Researcher: The target is cell division protein SepF from Nanoarchaeota: MVSLPFFKKKEEKIGNYIEVVPVEKTEESKILIRVFVLKDSSDVKAIVDTLREGNTIVFIDIREFKKTKDIVELKRVINRIKSVVNAINGDIAGVGGDWIIATPSFVRIWRVKETPEVSLEEK

The starting binder is a nanobody, numbered sequentially along its chain: DVQLVESGGGLVQPGGSLRLSCAASGFTLNVYDESWFRQAPGKEREFIGAIMWDVGLTYYAVSEKGRFTISRDNSKNTLYLQMNSLRPEDTAVYYCAAEGEEGSFSDDDKDFYWGQGTLVTVSS

Co-folded model of the target and the binder:
Amino acid sequence: MVSLPFFKKKEEKIGNYIEVVPVEKTEESKILIRVFVLKDSSDVKAIVDTLREGNTIVFIDIREFKKTKDIVELKRVINRIKSVVNAINGDIAGVGGDWIIATPSFVRIWRVKETPEVSLEEK
Amino acid sequence: DVQLVESGGGLVQPGGSLRLSCAASGFTLNVYDESWFRQAPGKEREFIGAIMWDVGLTYYAVSEKGRFTISRDNSKNTLYLQMNSLRPEDTAVYYCAAEGEEGSFSDDDKDFYWGQGTLVTVSS
Repeated sequence: MVSLPFFKKKEEKIGNYIEVVPVEKTEESKILIRVFVLKDSSDVKAIVDTLREGNTIVFIDIREFKKTKDIVELKRVINRIKSVVNAINGDIAGVGGDWIIATPSFVRIWRVKETPEVSLEEK
Repeated sequence: DVQLVESGGGLVQPGGSLRLSCAASGFTLNVYDESWFRQAPGKEREFIGAIMWDVGLTYYAVSEKGRFTISRDNSKNTLYLQMNSLRPEDTAVYYCAAEGEEGSFSDDDKDFYWGQGTLVTVSS
């Protein structure tokens, strides 16, 4: 076994250096899509953990949550997911009233005619 | 100043449709969650539904599901309530509200910015 594969990544580069290290990661870089059903707030952990992995587009069915929980709980859950999406520079949007799409940083959700939103409010 | 102004109320026959508007000034609607309420004479204010701001997700009271649709036009800073299949029991003053989020979102009347209301009368 080559016990020193990493030593050729460092420095003794008198001339040009052929890098072979990236090859081991080229095959499994797949974009995933996962679908979650949100039934209660305990389901949020799996959703945000998946988003933090950074390679998964998440679809969230919120119908059951909306039937059994009030709007305050829904806002709280949505804000938890949104906070993680913002932290990973992803995107998030509601679709059709019963679904949420959340994405990693390399995906942007297309929206028809967005308005400027920036407002420096003192309050 | 934050102001919400409802419009579009009026007299309509049962089975008819009406679209209410709520124009906002002094802030951008997409920063706050927006809601529609109504109050019939002598009754308590009743929640109709809400739209959560930057996600665009809507939530409706179960009794209103299917007949009413909440939407917004961010370019006009306006919230809408589309009401279809109207019935006499829908007669009420309709209010829009925006949640001011300075700290908590307590349900006290101080955490909402309210419009003056627009009267909808459904009568044959």

Modeller: Every structure and binding effect discussed here is computed rather than measured.

Researcher: Does mutating the binder from E to D at position 102 leave binding intact?

Modeller: Yes, predicted binding is essentially untouched. The pose shifts, but neither acid makes steady contact with the target from this spot in CDR3. The starting design remains the incumbent, the best so far.

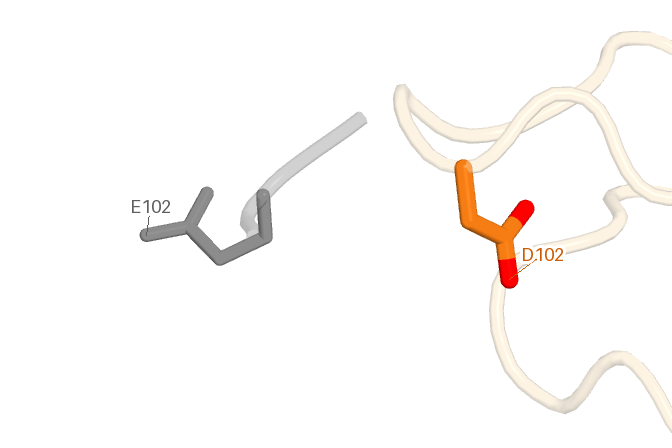
E to D at position 102, old binder overlaid on the new pose, with the old side chain gray, the new orange, and target residues, otherwise blue, too distant to draw. Only one of the repeated predictions is pictured each time, with dashes for its possible hydrogen bonds; the description keeps to bonds found in a majority of the models.

Researcher: Does M to D at position 52, with E to D at 102, weaken or strengthen the grip?

Modeller: It weakens the predicted grip. M52 in CDR2 rests against the target's helical L74, K75 and I78, and the variant has no reliable pose. Since the mutation at 102 is neutral alone, the likely cause is placing a charge against that greasy surface.

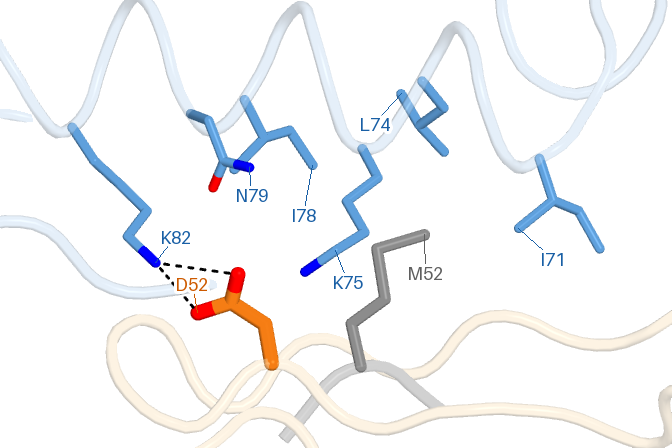
M to D at position 52, with target L74, K75 and I78.

Researcher: Is G to N at position 26, with Y to R at 59, an upgrade or a downgrade?

Modeller: A predicted downgrade, with no dependable pose. The binder's G26 has no steady contact, whereas its Y59, in CDR2, lies against target K66, I71 and L74. Losing that ring is the likelier cause, though neither mutation is isolated.

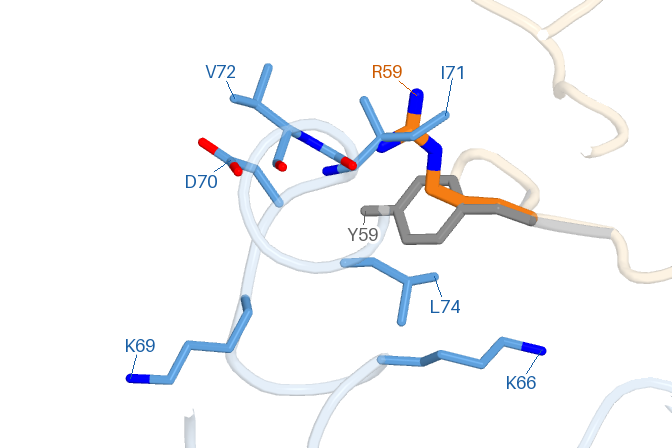
Y to R at position 59, overlaid on the earlier pose, with target K66, I71 and L74.

Researcher: Does binding survive G to L at position 26 with Y to S at 59?

Modeller: It is predicted to suffer, and again the binder cannot be placed confidently. Serine is probably too small to cover target I71 and L74 as tyrosine does, although the CDR1 mutation at 26 could contribute.

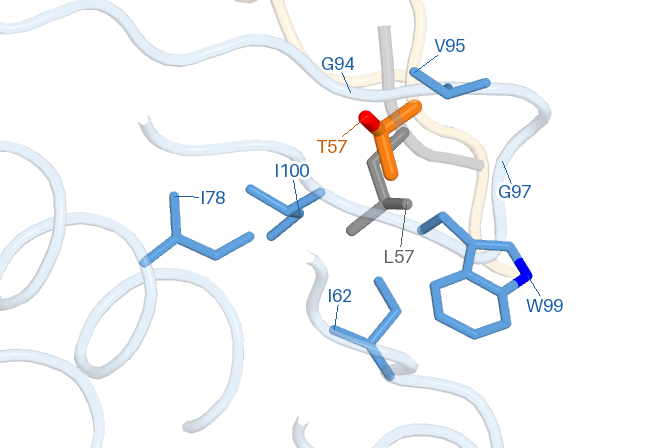
L to T at position 57, with target I62, I78 and I100.

Researcher: That threonine belongs to a separate step, which comes just before the serine one: L to T at position 57, with E to D at 102. Does it weaken or strengthen the grip?

Modeller: It weakens the modelled grip and leaves the pose uncertain. L57 in CDR2 nestles among target I62, I78, G94, G97 and I100. With the mutation at 102 neutral alone, threonine seems too short and polar for that pocket. Neither this variant nor the serine one is kept.

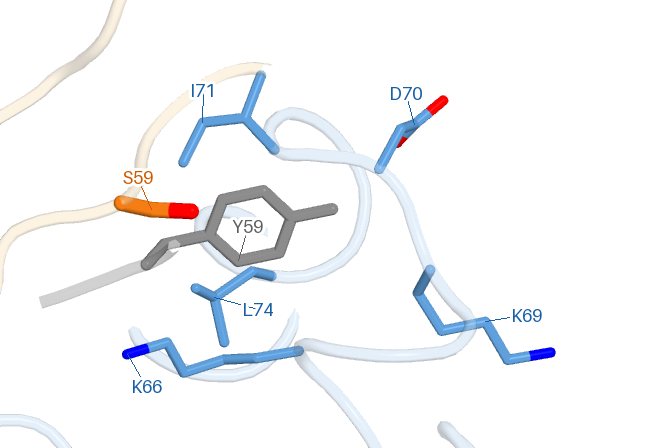
Y to S at position 59, with target K66, I71 and L74.

Researcher: Is combining D to Y at position 33, L to I at 57 and S to L at 106 an upgrade or a downgrade?

Modeller: A predicted upgrade, and the new incumbent. In CDR1, Y33 trades a salt bridge with target K75 for packing against it and a hydrogen bond to N79. The binder's I57 stays in the hydrophobic pocket, touching target I62, G94 and I100, while position 106 still makes no steady contact. The pose shifts, and the binder's D54 and V55 lose packing against target K82 and A93. No single mutation can take the credit.

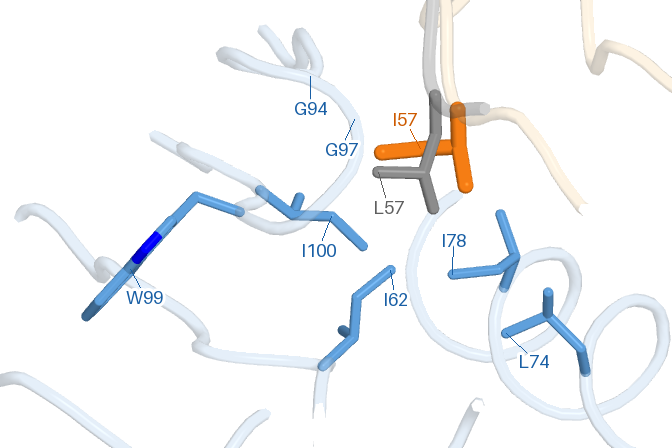
L to I at position 57, with target I62, G94 and I100.

Researcher: Does Y to S at position 33, with W to V at 53, leave binding intact?

Modeller: Yes, and predicted binding improves, so both carry forward. The binder's S33 hydrogen-bonds to target K75, while its neighbour Y32 takes over packing against K75 and bonding to N79, and also bonds to the K75 backbone. Position 53 has no steady contact either way. The smaller side chains may make room for Y32.

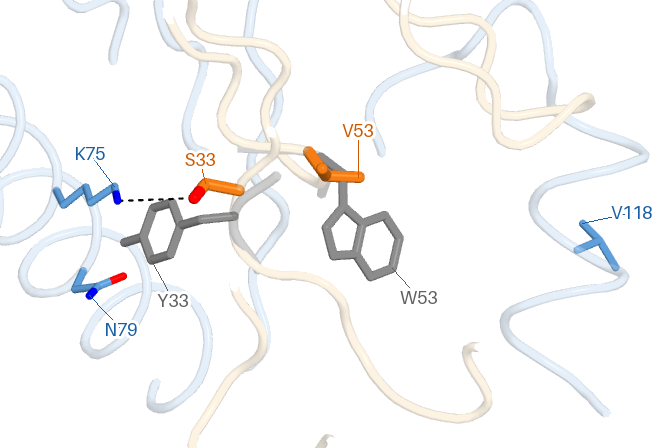
Y to S at position 33 and W to V at 53, with target K75 and N79.

Researcher: Does Y to F at position 32, with E to D at 99, loosen or tighten the grip?

Modeller: It tightens the predicted grip, giving a new incumbent. The binder's F32 loses tyrosine's hydrogen bonds and lies against target K75 and I78, while its D99 keeps the salt bridge to K75. The pose shifts, bringing CDR3's F105 onto target N79 and its D107 onto V72. The added packing may outweigh the lost bonds.

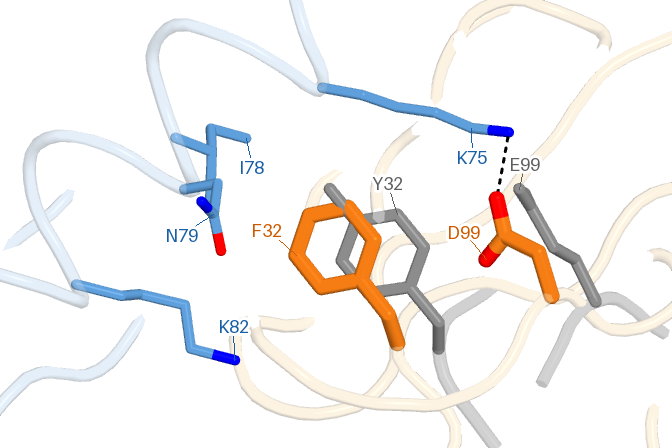
Y to F at position 32 and E to D at 99, with target K75, I78 and N79.

Researcher: Is V to T at position 55, with G to F at 103, an upgrade or a downgrade?

Modeller: A large predicted downgrade, without a reliable pose. The binder's V55 touches target I92 and A93 and pairs backbone to backbone with G94. A hydroxyl may suit that strand poorly. Alternatively, the binder's G103, despite lacking steady contact, may give CDR3 necessary flexibility.

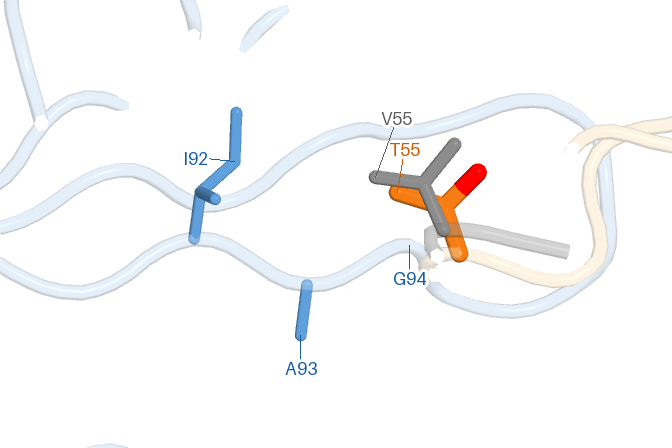
V to T at position 55, overlaid on the earlier pose, with target I92, A93 and G94.

Researcher: Does F to L at position 32, with Y to R at 59, leave binding intact?

Modeller: No, it severely impairs predicted binding. The binder's L32 still touches target K75. Its R59 bonds to the backbone of target K66 and K69 and touches D70 and I71, but loses tyrosine's contact with L74. The binder's I57 also leaves target I78. Polar bonds seem a poor substitute for that packing.

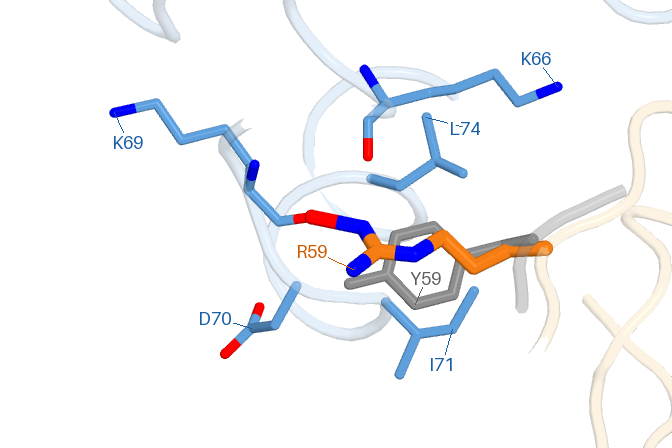
Y to R at position 59, with target K66, K69, I71 and L74.

Researcher: Does D to G at position 54, with Y to N at 59, weaken or strengthen the grip?

Modeller: It greatly weakens the modelled grip. Glycine gives up the salt bridge to target K82 and only grazes I92. Asparagine still meets target I71 and L74, but loses K66, D70 and the bond to the K69 backbone. Either loss could matter.

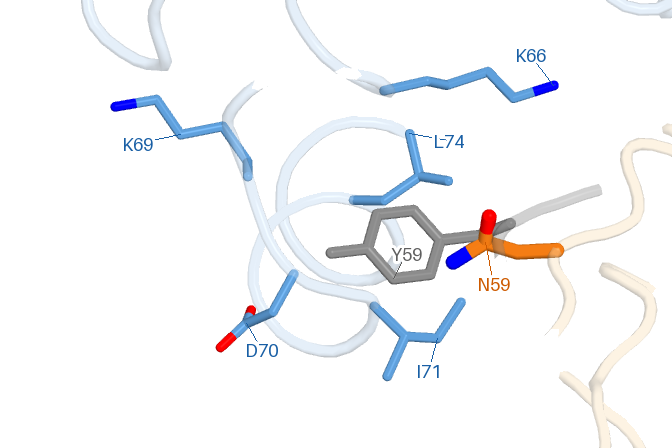
Y to N at position 59, with target K69, I71 and L74.

Researcher: Is M to I at position 52 an upgrade or a downgrade?

Modeller: A predicted upgrade from a single mutation, and it joins the incumbent. Isoleucine keeps target K75 and I78 and exchanges I71 for L74, although the binder's F32 loses I78. A stiffer, branched hydrophobe probably fits this helix face better.

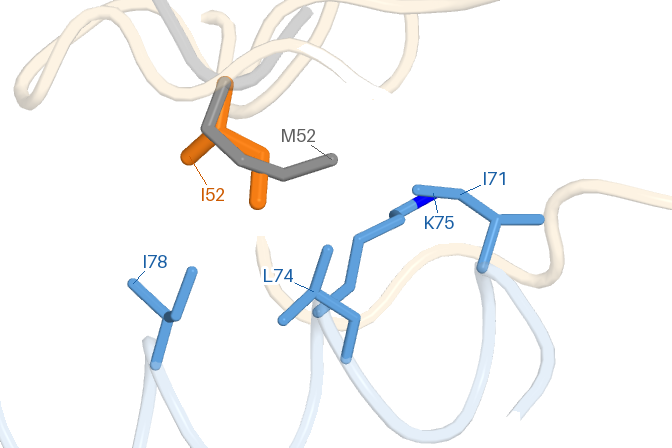
M to I at position 52, with target I71, L74, K75 and I78.

Researcher: Does V to W at position 55, with T to Y at 58, leave binding intact?

Modeller: No, predicted binding falls sharply. The binder's Y58 keeps its backbone bond to target K66. Tryptophan reaches target I78, K82 and I100, but the backbone pairing with G94 disappears, as does the salt bridge from the binder's D54. Its bulk may push CDR2 off the strand.

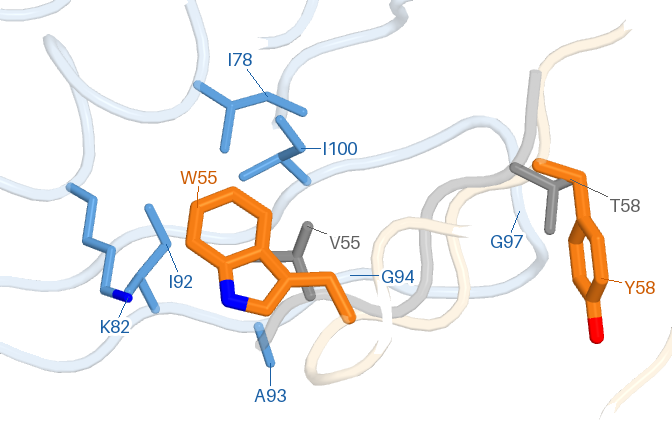
V to W at position 55 and T to Y at 58, with target I78, K82 and G94.

Researcher: What happens to the grip with F to S at position 32, D to F at 54 and Y to L at 59?

Modeller: It is predicted to weaken greatly. Serine replaces packing against target K75 and N79 with a hydrogen bond to K75. Phenylalanine trades the salt bridge for contact with target I78, K82 and I92, and leucine loses L74 and the K69 backbone bond. This step cannot separate their effects.

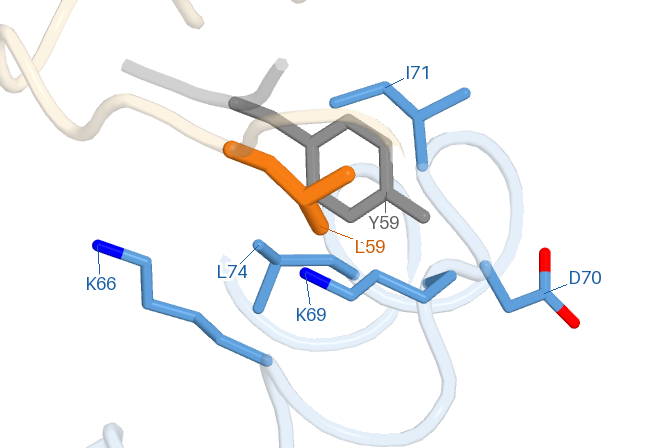
Y to L at position 59, with target K66, K69, I71 and L74.

Researcher: Is D to T at position 54, with Y to I at 59 and F to Y at 105, an upgrade or a downgrade?

Modeller: A predicted downgrade. Threonine touches target K82 without a salt bridge, isoleucine keeps I71 and L74 but loses K69 and D70, and the new tyrosine lets go of K75. These losses may add up.

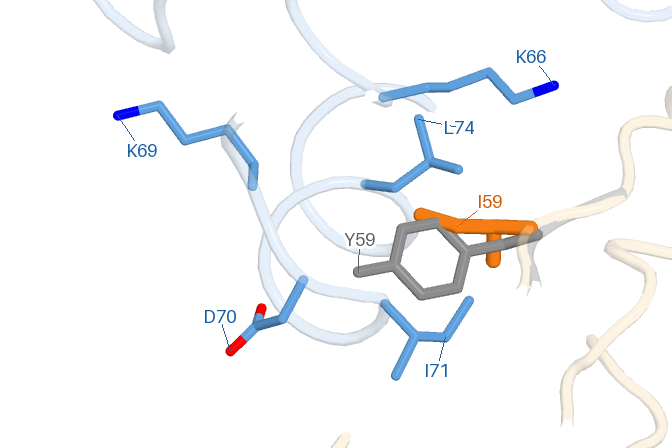
Y to I at position 59, with target K69, D70, I71 and L74.

Researcher: Does D to W at position 54, with S to Q at 104, leave binding intact?

Modeller: Yes, predicted binding is essentially untouched, so the incumbent stays. Tryptophan spreads over target I78, K82 and I92, perhaps compensating for the lost salt bridge. Binder position 104 makes no steady contact either way, and target K75 exchanges a hydrogen bond with the binder's S33 for one with its L106 backbone.

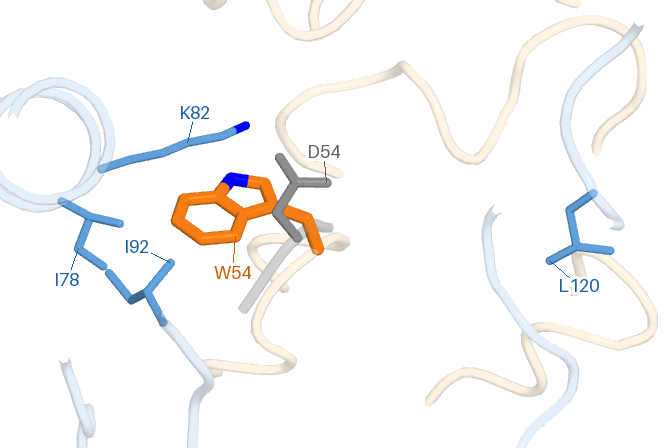
D to W at position 54, with target I78, K82 and I92.

Researcher: Does V to I at position 55, with L to T at 106, weaken or strengthen the grip?

Modeller: Neither; the predicted grip is about the same, and the incumbent stands. Isoleucine preserves the contacts with target I92, A93 and G94 and adds I78, while threonine merely brushes V72. A little extra bulk seems tolerable when the backbone pairing survives.

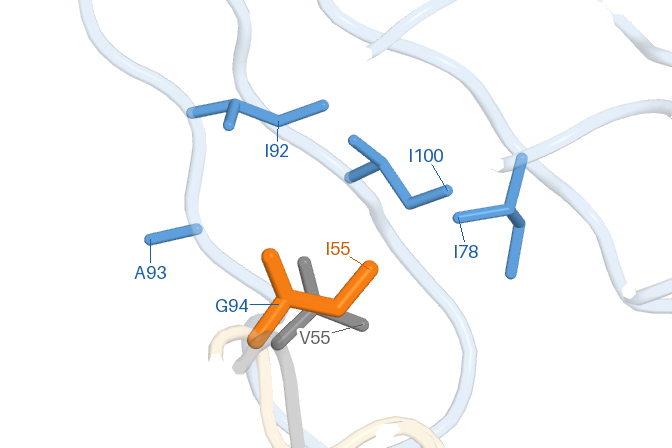
V to I at position 55, with target I78, I92, A93 and G94.

Researcher: Is Y to L at position 59, with E to L at 102 and G to Q at 103, an upgrade or a downgrade?

Modeller: A predicted downgrade. The binder's L59 covers target K66, D70, I71 and L74 but lacks tyrosine's bond to the K69 backbone. Position 102 loses its contact with target N79, and 103 still has no steady partner. Either loss, or a stiffer CDR3, could be responsible.

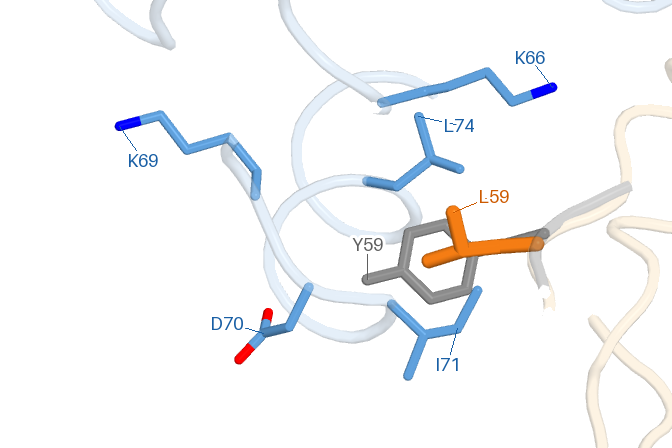
Y to L at position 59, with target K69, D70, I71 and L74.

Researcher: Which design is best overall?

Modeller: The incumbent, with this sequence: DVQLVESGGGLVQPGGSLRLSCAASGFTLNVFSESWFRQAPGKEREFIGAIIVDVGITYYAVSEKGRFTISRDNSKNTLYLQMNSLRPEDTAVYYCAADGEEGSFLDDDKDFYWGQGTLVTVSS

It carries Y to F at position 32, D to S at 33, M to I at 52, W to V at 53, L to I at 57, E to D at 99 and S to L at 106. It is predicted to bind far better than the start, with a confidently modelled interface.

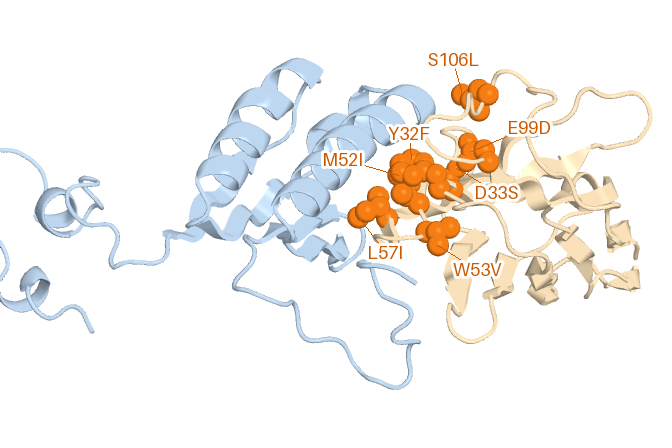
The final complex, target pale blue and binder pale orange, with side chains that differ from the start as orange spheres.

Researcher: What does this target want from a binder?

Modeller: The predictions favor a hydrophobic CDR2, with isoleucine at 52 against target L74, K75 and I78, and isoleucine at 57 among I62, I78 and I100. They favor valine or isoleucine at binder position 55, preserving backbone pairing with target G94. Tyrosine at 59 both covers target I71 and L74 and bonds to the K69 backbone; every variant replacing it fares worse, though each has other mutations too.

Around target K75, they favor the binder's F32, S33, D99 and F105, combining aromatic packing, a hydrogen bond and a salt bridge. Binder position 54 can meet target K82 with either aspartate or tryptophan. They argue against a charge at 52, a short polar residue at 57 and, less certainly, polarity or great bulk at 55.